Reading substitutions in a minibinder against a VbhA domain protein

The target is an antitoxin VbhA domain-containing protein from Clostridioides, possibly one domain of it: MEEYLIKNTTKEQRREFVNGALAIGSIDSREPELDVKKLMDEYVDGNKELEDVRIEIIKLYERKYNVKKEN

The starting design is an 80-residue minibinder: NESDADEDLIVAILLIVALEIIPKFGPGRLAKKKDLFTREAIVEEIEEVMEEYPEEPTAEEIEEIIDEVLDKIIDKIENN

This is the structural model for those sequences.
């Protein structure tokens, strides 16, 4: 059973997980992309599991590549 | 613009990897393994794995990159 599932966690735990990941992934003053932050907030709020957040993040990046290739 | 996309991909993979590892081991265990779970260590792993993939990987290839990076980092944490 995955320890990060919403049913196994509290909102405070999910916030801590997200904050830890953001701290590792942050670059000096650079902001994370807004769409990625929204997806991670949905996990914290209990609206979207991490596995779905992963899928959505990959789709966001793939769409960026598709826009470049079509032009 | 292409290099900006590569940096965004590395950051995206880094965030996903961190989000899956932190709950698995817990902040307490990861604090004891700080040398293995740093931005620099994870980015080096990501860059090494990505060398075997195209510069513009498909969604499936990105999933493979993430899984390979996770396997390598988890192995390091569990074996050290």
């Amino acid at each position: 059973m995955e320890e990060y599932l919403i049913k196994n966690t509290t909102k405070e735990q999910r916030r801590e997980f997200v904050n830890g990941a953001l701290a590792i992934g942050s670059i000096d003053s650079r902001e994370p992309e807004l769409d990625v932050k929204k997806l991670m907030d949905e996990y914290v709020d209990g609206n979207k599991e991490l596995e779905d957040v992963r899928i959505e993040i990959i789709k966001l990046y793939e769409r960026k590549y598709n826009v470049k290739k079509e032009n | 613009n292409e290099s900006d996309a590569d940096e965004d991909l590395i950051v995206a993979i880094l965030l996903i990897v961190a989000l899956e590892i932190i709950p698995k081991f817990g902040p307490g265990r990861l604090a004891k393994k700080k040398d293995l779970f740093t931005r620099e260590a994870i980015v080096e792993e990501i860059e090494e794995v990505m060398e075997e993939y195209p510069e513009e990987p498909t969604a499936e290839e990105i999933e493979e990159i993430i899984d390979e990076v996770l396997d390598k980092i988890i192995d390091k944490i569990e074996n050290n």

The structures, and every binding label attached to them, come from computation rather than experiment.

The binder's first helix supplies most of the interface. Its L14, L15, A18, L19 and I22 lie against a largely nonpolar target surface that includes F17, A21, L22, I24 and M40, while its D8 and L9 meet target Y61. Binder E20, along with E63 and D67 on the fourth helix, forms salt bridges with target R54. Each step alters the binder and is compared with the template, meaning the best design so far.

1. Is the combination of L14S, L19F and I66T beneficial, detrimental or neutral? Prediction: detrimental. In the first helix, S14 gives up leucine's contact with target I24 and only grazes G25, while F19 keeps its target neighbors and adds Y43 and V53. In the fourth helix, T66 loses target I58. Two small polar replacements plausibly cost more than the ring adds, although their effects cannot be separated.

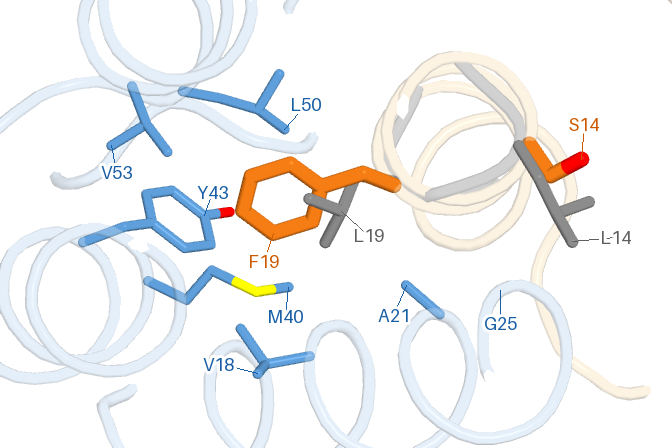
L19F and L14S near target V18, A21, G25, M40, Y43, L50 and V53, with old side chains in gray, new ones in orange and target residues in blue. Throughout, dashed lines are the polar contacts of just the one model drawn; a bond that most other predictions lack is treated as absent in the text.

2. Does L19E leave binding increased, decreased or unchanged? Prediction: greatly decreased. Binder L19 sits among target V18, A21, M40 and L50, and with glutamate there the binder cannot be placed reliably. Burying a carboxylate in this hydrophobic pocket probably means stripping away its water with little in return.

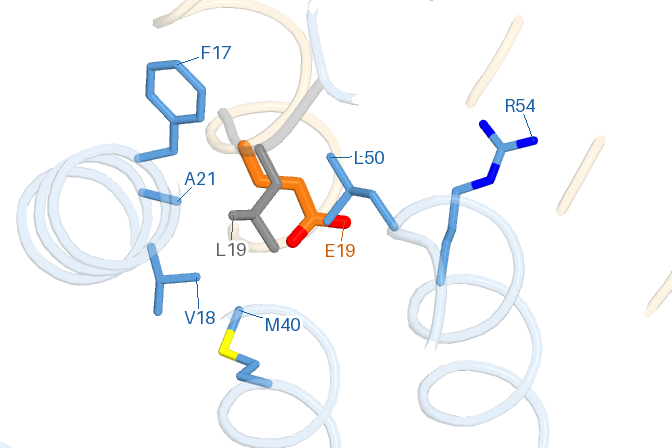
L19E with target F17, V18, A21, M40, L50 and R54.

3. True or false: L9F with P23M weakens binding. Prediction: true, it becomes weaker. F9 keeps target Y61 and adds Y65, while M23, further along the same helix, trades target F17 for L50. Binder L14 and F37 both lose target I24, suggesting that the added bulk shifts the fit.

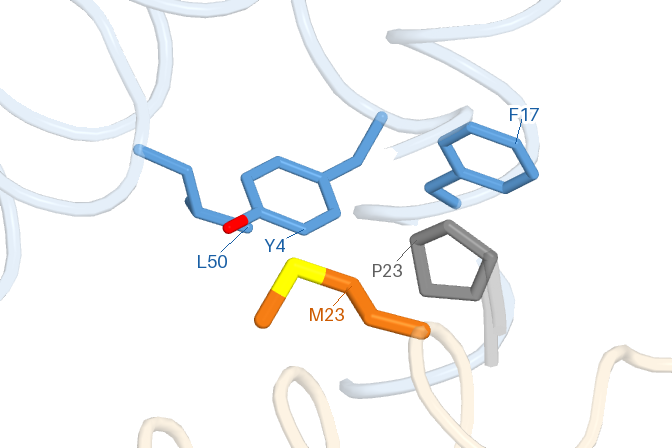
P23M with target Y4, F17 and L50.

4. Which label suits I16T with F37I: beneficial, detrimental or neutral? Prediction: detrimental. Binder I16 rests against target R54 and I57, but the smaller, more polar threonine keeps only R54. In a binder loop, I37 merely brushes target I24, which phenylalanine covers in the template. Both substitutions remove nonpolar contact, so either could be responsible.

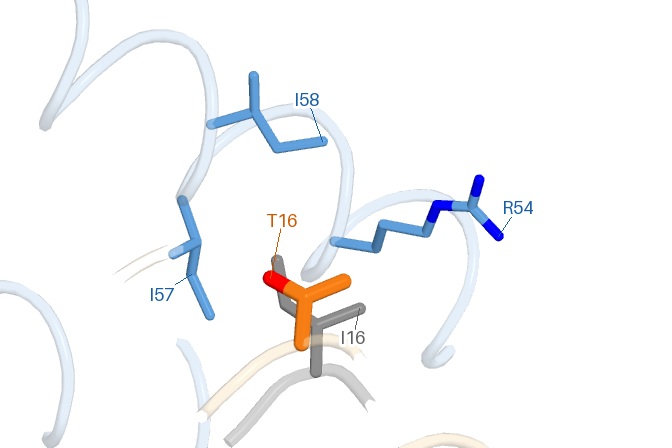
I16T with target R54, I57 and I58.

5. Classify binding after E56D as increased, decreased or unchanged. Prediction: essentially unchanged. This binder loop residue stays against target Y65, but the shorter aspartate loses the salt bridge to target K69. That ion pair appears to contribute little, and the template keeps E56.

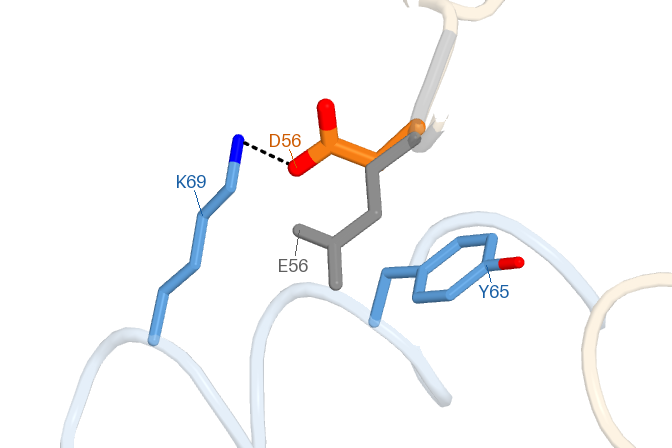
E56D with target Y65 and K69.

6. True or false: E7Q, E20D and F37H together make a weaker binder. Prediction: true. Neutral Q7 loses the salt bridge to target R30, and H37 loses the contact with target I24. D20 still pairs with target R54. The two lost interactions offer a likely explanation, though the shortened acid is not cleared.

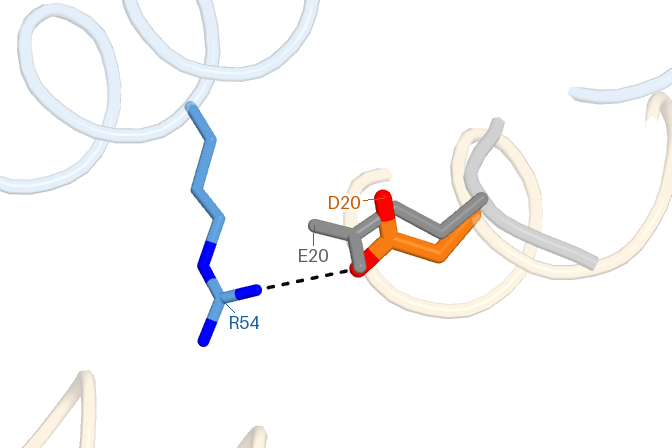
E20D with target R54.

7. Choose a label for K24R with R39Y: beneficial, detrimental or neutral. Prediction: neutral. Binder position 24 only skims target E3 with either basic side chain. In the third helix, Y39 replaces arginine's hydrogen bond to the target G25 backbone with ring contacts to I24, G25 and I27. The exchange may be roughly even, and neither substitution is kept.

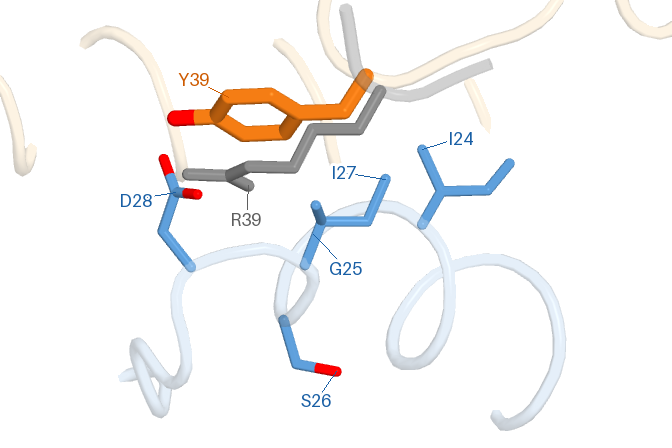
R39Y with target I24, G25, S26, I27 and D28.

8. With E20D and P23H, is binding increased, decreased or unchanged? Prediction: decreased. D20 again retains target R54. H23, like methionine earlier, leaves target F17 for L50, and binder L19 loses target V18. A large residue at 23 may disturb the neighboring pocket, but E20D could share the blame.

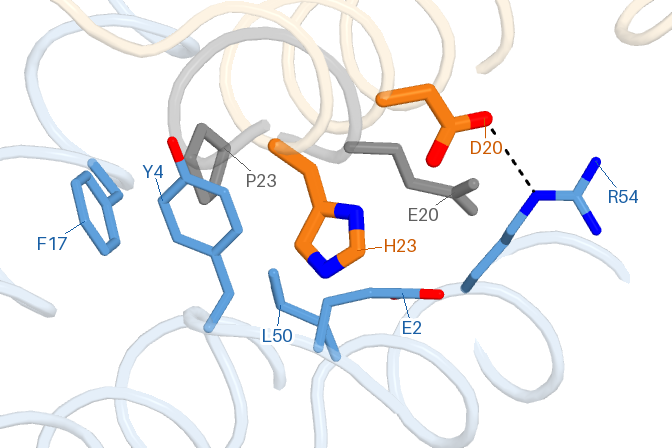
P23H and E20D with target E2, Y4, F17, L50 and R54.

9. True or false: V11R with E63S weakens binding. Prediction: false, it becomes stronger. In the fourth helix, S63 exchanges a salt bridge with target R54 and contact with I58 for hydrogen bonds to R54, one involving backbone. R11, like valine, makes only glancing contact, while binder D8 gains a hydrogen bond to target Y65. A smaller residue at 63 may let the helix settle better, but neither substitution is tested alone. This design becomes the template.

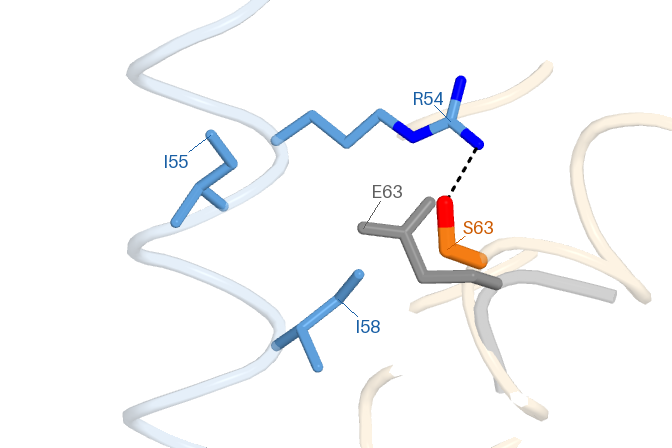
E63S with target R54, I55 and I58.

10. Taken together, are L9V, P23L and A59L beneficial, detrimental or neutral? Prediction: strongly detrimental. V9 slips from target Y61 to Y65, and L23 adds target L50 while keeping Y4 and F17. In the fourth helix, L59 meets target I58 and K59 but loses alanine's backbone hydrogen bond to E62. Changes at both ends of the interface may compound, though the contacts do not fully explain so large a drop.

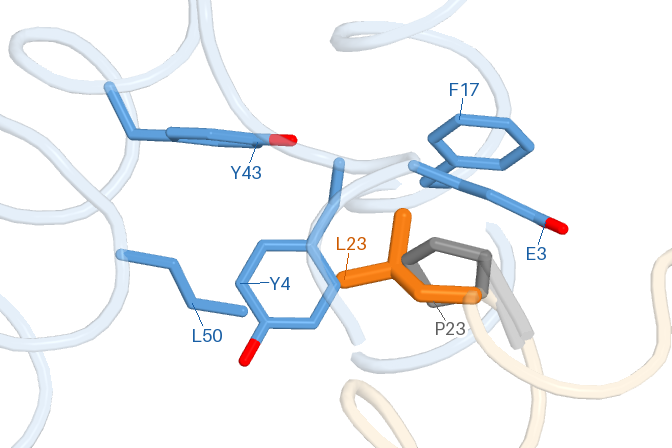
P23L with target E3, Y4, F17, Y43 and L50.

11. Do A5L, I22F and R39L leave binding increased, decreased or unchanged? Prediction: decreased. L5 reaches target K68 but loses the backbone hydrogen bond to Y61. F22 gives up target F17 and A21 and picks up I24, while L39 touches target I27 as arginine does. Binder D8 also loses target Y65. The larger side chains at 5 and 22 may fit their sites less closely.

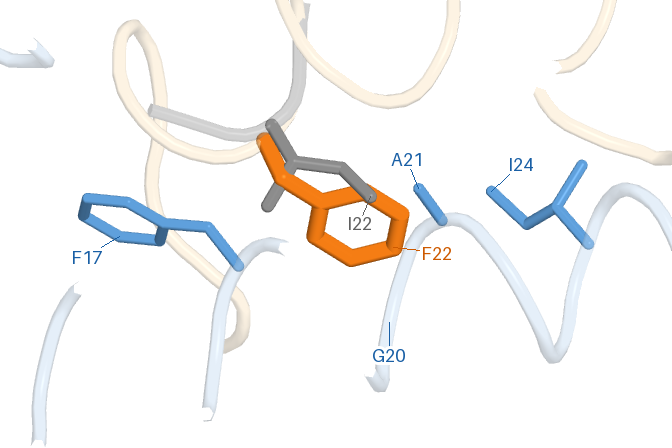
I22F with target F17, G20, A21 and I24.

12. True or false: A59F with I62N makes a weaker binder. Prediction: true. F59 spreads over target I55, I58, K59 and E62 but, like leucine, forfeits the backbone hydrogen bond. Polar N62 withdraws from target Y61 and scarcely meets I58. The ring's extra surface seems unable to repay these losses on the binder's fourth helix.

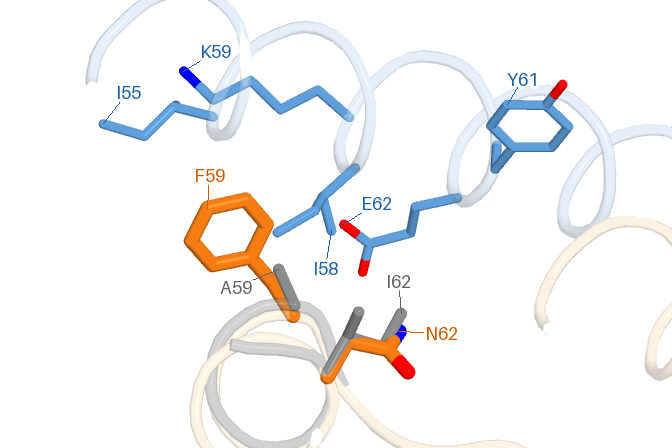
A59F and I62N with target I55, I58, K59, Y61 and E62.

13. Choose one label for L9Y: beneficial, detrimental or neutral. Prediction: detrimental. Tyrosine keeps leucine's contact with target Y61 and adds Y65, yet binder D8 loses its hydrogen bond to Y65. As the only substitution, it accounts for the decline, perhaps because its ring crowds the two target tyrosines.

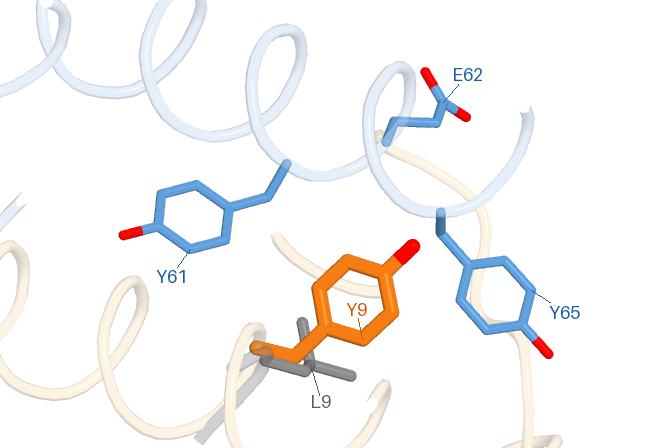
L9Y with target Y61, E62 and Y65.

14. Classify the effect of A12I on binding as increased, decreased or unchanged. Prediction: increased. Alanine in the first helix hardly reaches target I57, whereas isoleucine nestles against both I57 and Y61. It apparently fills a hydrophobic gap, outweighing binder I66's lost contact with target I58. Binder R11 also settles against target I27. A12I joins the template.

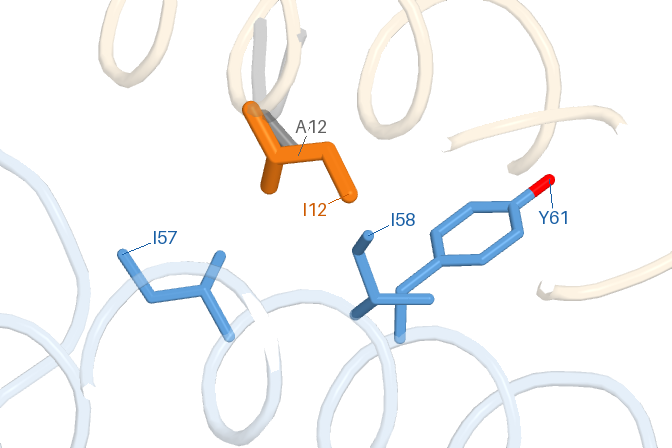
A12I with target I57, I58 and Y61.

15. True or false: P23A, T38N and T58S together weaken binding. Prediction: false, it becomes stronger. A23 keeps proline's contacts with target Y4 and F17, and the two loop positions have little or no target contact before or after. Nearby, binder L19 gains target F17, E20 hydrogen-bonds to target Y4, and K24 pairs with target E3. Alanine suits a helix better than proline and may allow this closer fit, although the loop substitutions could contribute. All three enter the template.

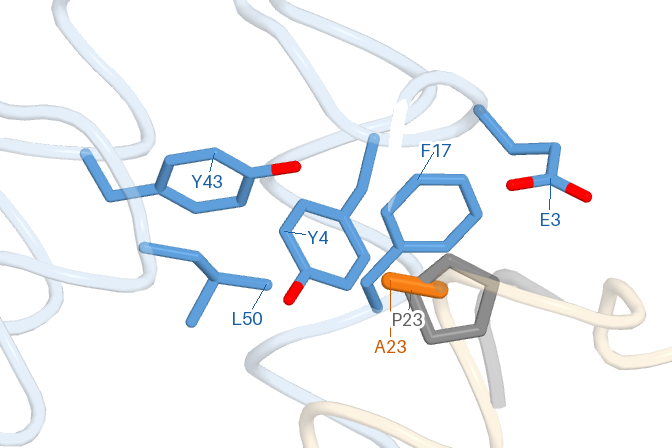
P23A with target E3, Y4, F17, Y43 and L50.

16. Is S63D beneficial, detrimental or neutral? Prediction: neutral. Aspartate keeps the backbone hydrogen bond with target R54 and replaces serine's other hydrogen bond with a salt bridge. Meanwhile, binder E20 loses target Y4 and L19 loses target M40. Restoring the charge brings no apparent net gain, so S63 stays.

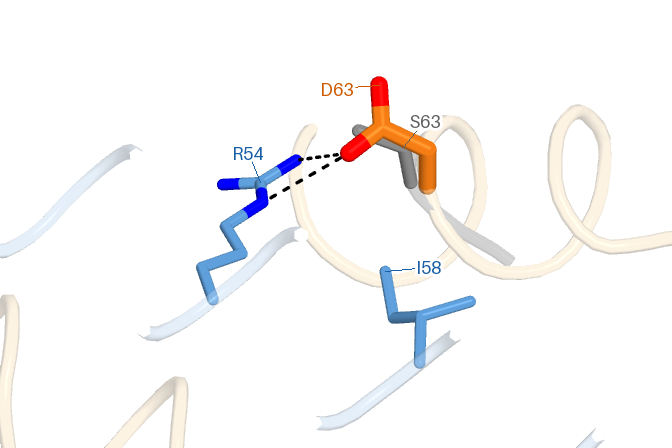
S63D with target R54 and I58.

17. After L9F and R11E, is binding increased, decreased or unchanged? Prediction: greatly decreased. Binder R11 by now hydrogen-bonds to the target I27 backbone and lies along I27 and R30. E11 loses all of this and only grazes target S29, although its charge might seem a better match for R30. F9 leaves target Y61, and binder D8 loses target Y65. Both disruptions probably matter.

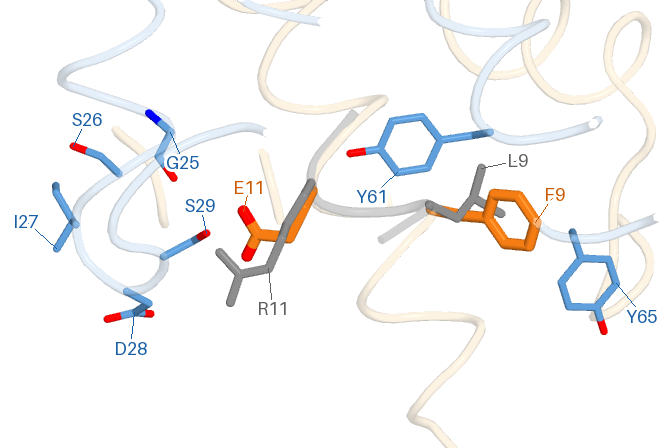
R11E and L9F with target G25, S26, I27, D28, S29, Y61 and Y65.

18. True or false: L9W with L14I makes a weaker binder. Prediction: true. W9 spans target I58, Y61 and E62, but binder A5 loses its hydrogen bond to target Y61, and D8 loses its bonds to target K64 and Y65. I14, branched closer to the backbone than leucine, loses target I27 and only skims I24 and G25. Shape seems to matter here beyond hydrophobicity alone.

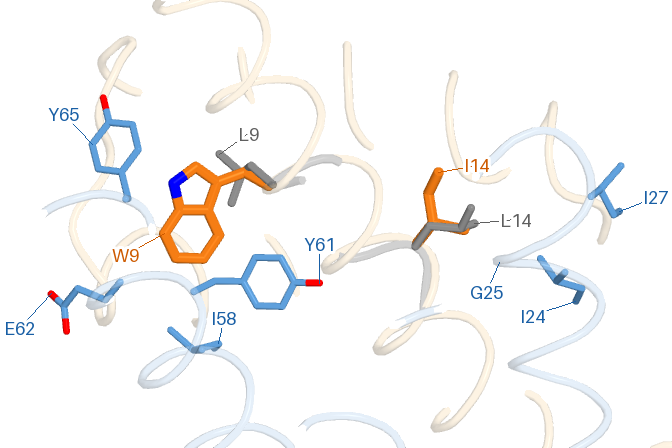
L9W and L14I with target I24, G25, I27, I58, Y61, E62 and Y65.

The best design is the template from step 15, carrying V11R, A12I, P23A, T38N, T58S and E63S: NESDADEDLIRIILLIVALEIIAKFGPGRLAKKKDLFNREAIVEEIEEVMEEYPEEPSAEEISEIIDEVLDKIIDKIENN

Its modelled interface is confident, and it is predicted to bind far better than the starting design.

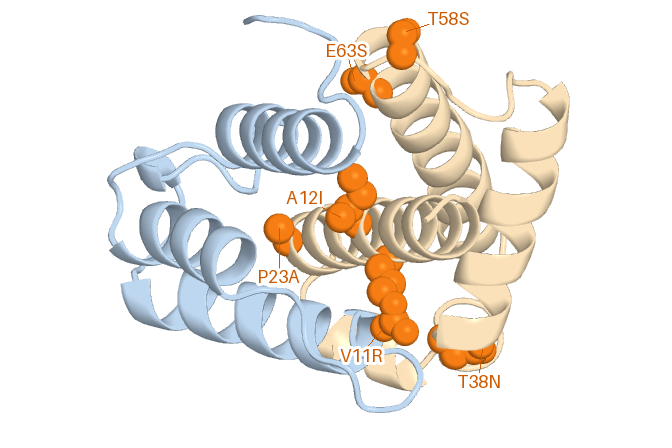
The final complex, with the target in pale blue, the binder in pale orange and side chains that differ from the start as orange spheres.

For this target, the predictions favor a well-fitted hydrophobic face on the binder's first helix. The clearest evidence, from single substitutions, supports leucine at 19 in the target's V18, A21, M40 and L50 pocket, isoleucine at 12 against target I57 and Y61, and leucine over tyrosine at 9. Combined substitutions suggest keeping binder L14, I16, I22, F37 and I62 as well, with alanine at 23 and 59.

Around that face, the predictions favor binder R11 reaching the target's I27 loop, D8 bonding to target K64 and Y65, and a short polar residue, serine or aspartate, at 63 beside target R54. Binder E20 and D67 also pair with R54, though their individual value is untested.

The predictions argue against an acid at binder position 19 and, less directly, against one at 11, polar replacements in the hydrophobic face, and extra bulk at 9, 23 or 59. A larger side chain appears most useful where it fills a gap without displacing its neighbors' bonds.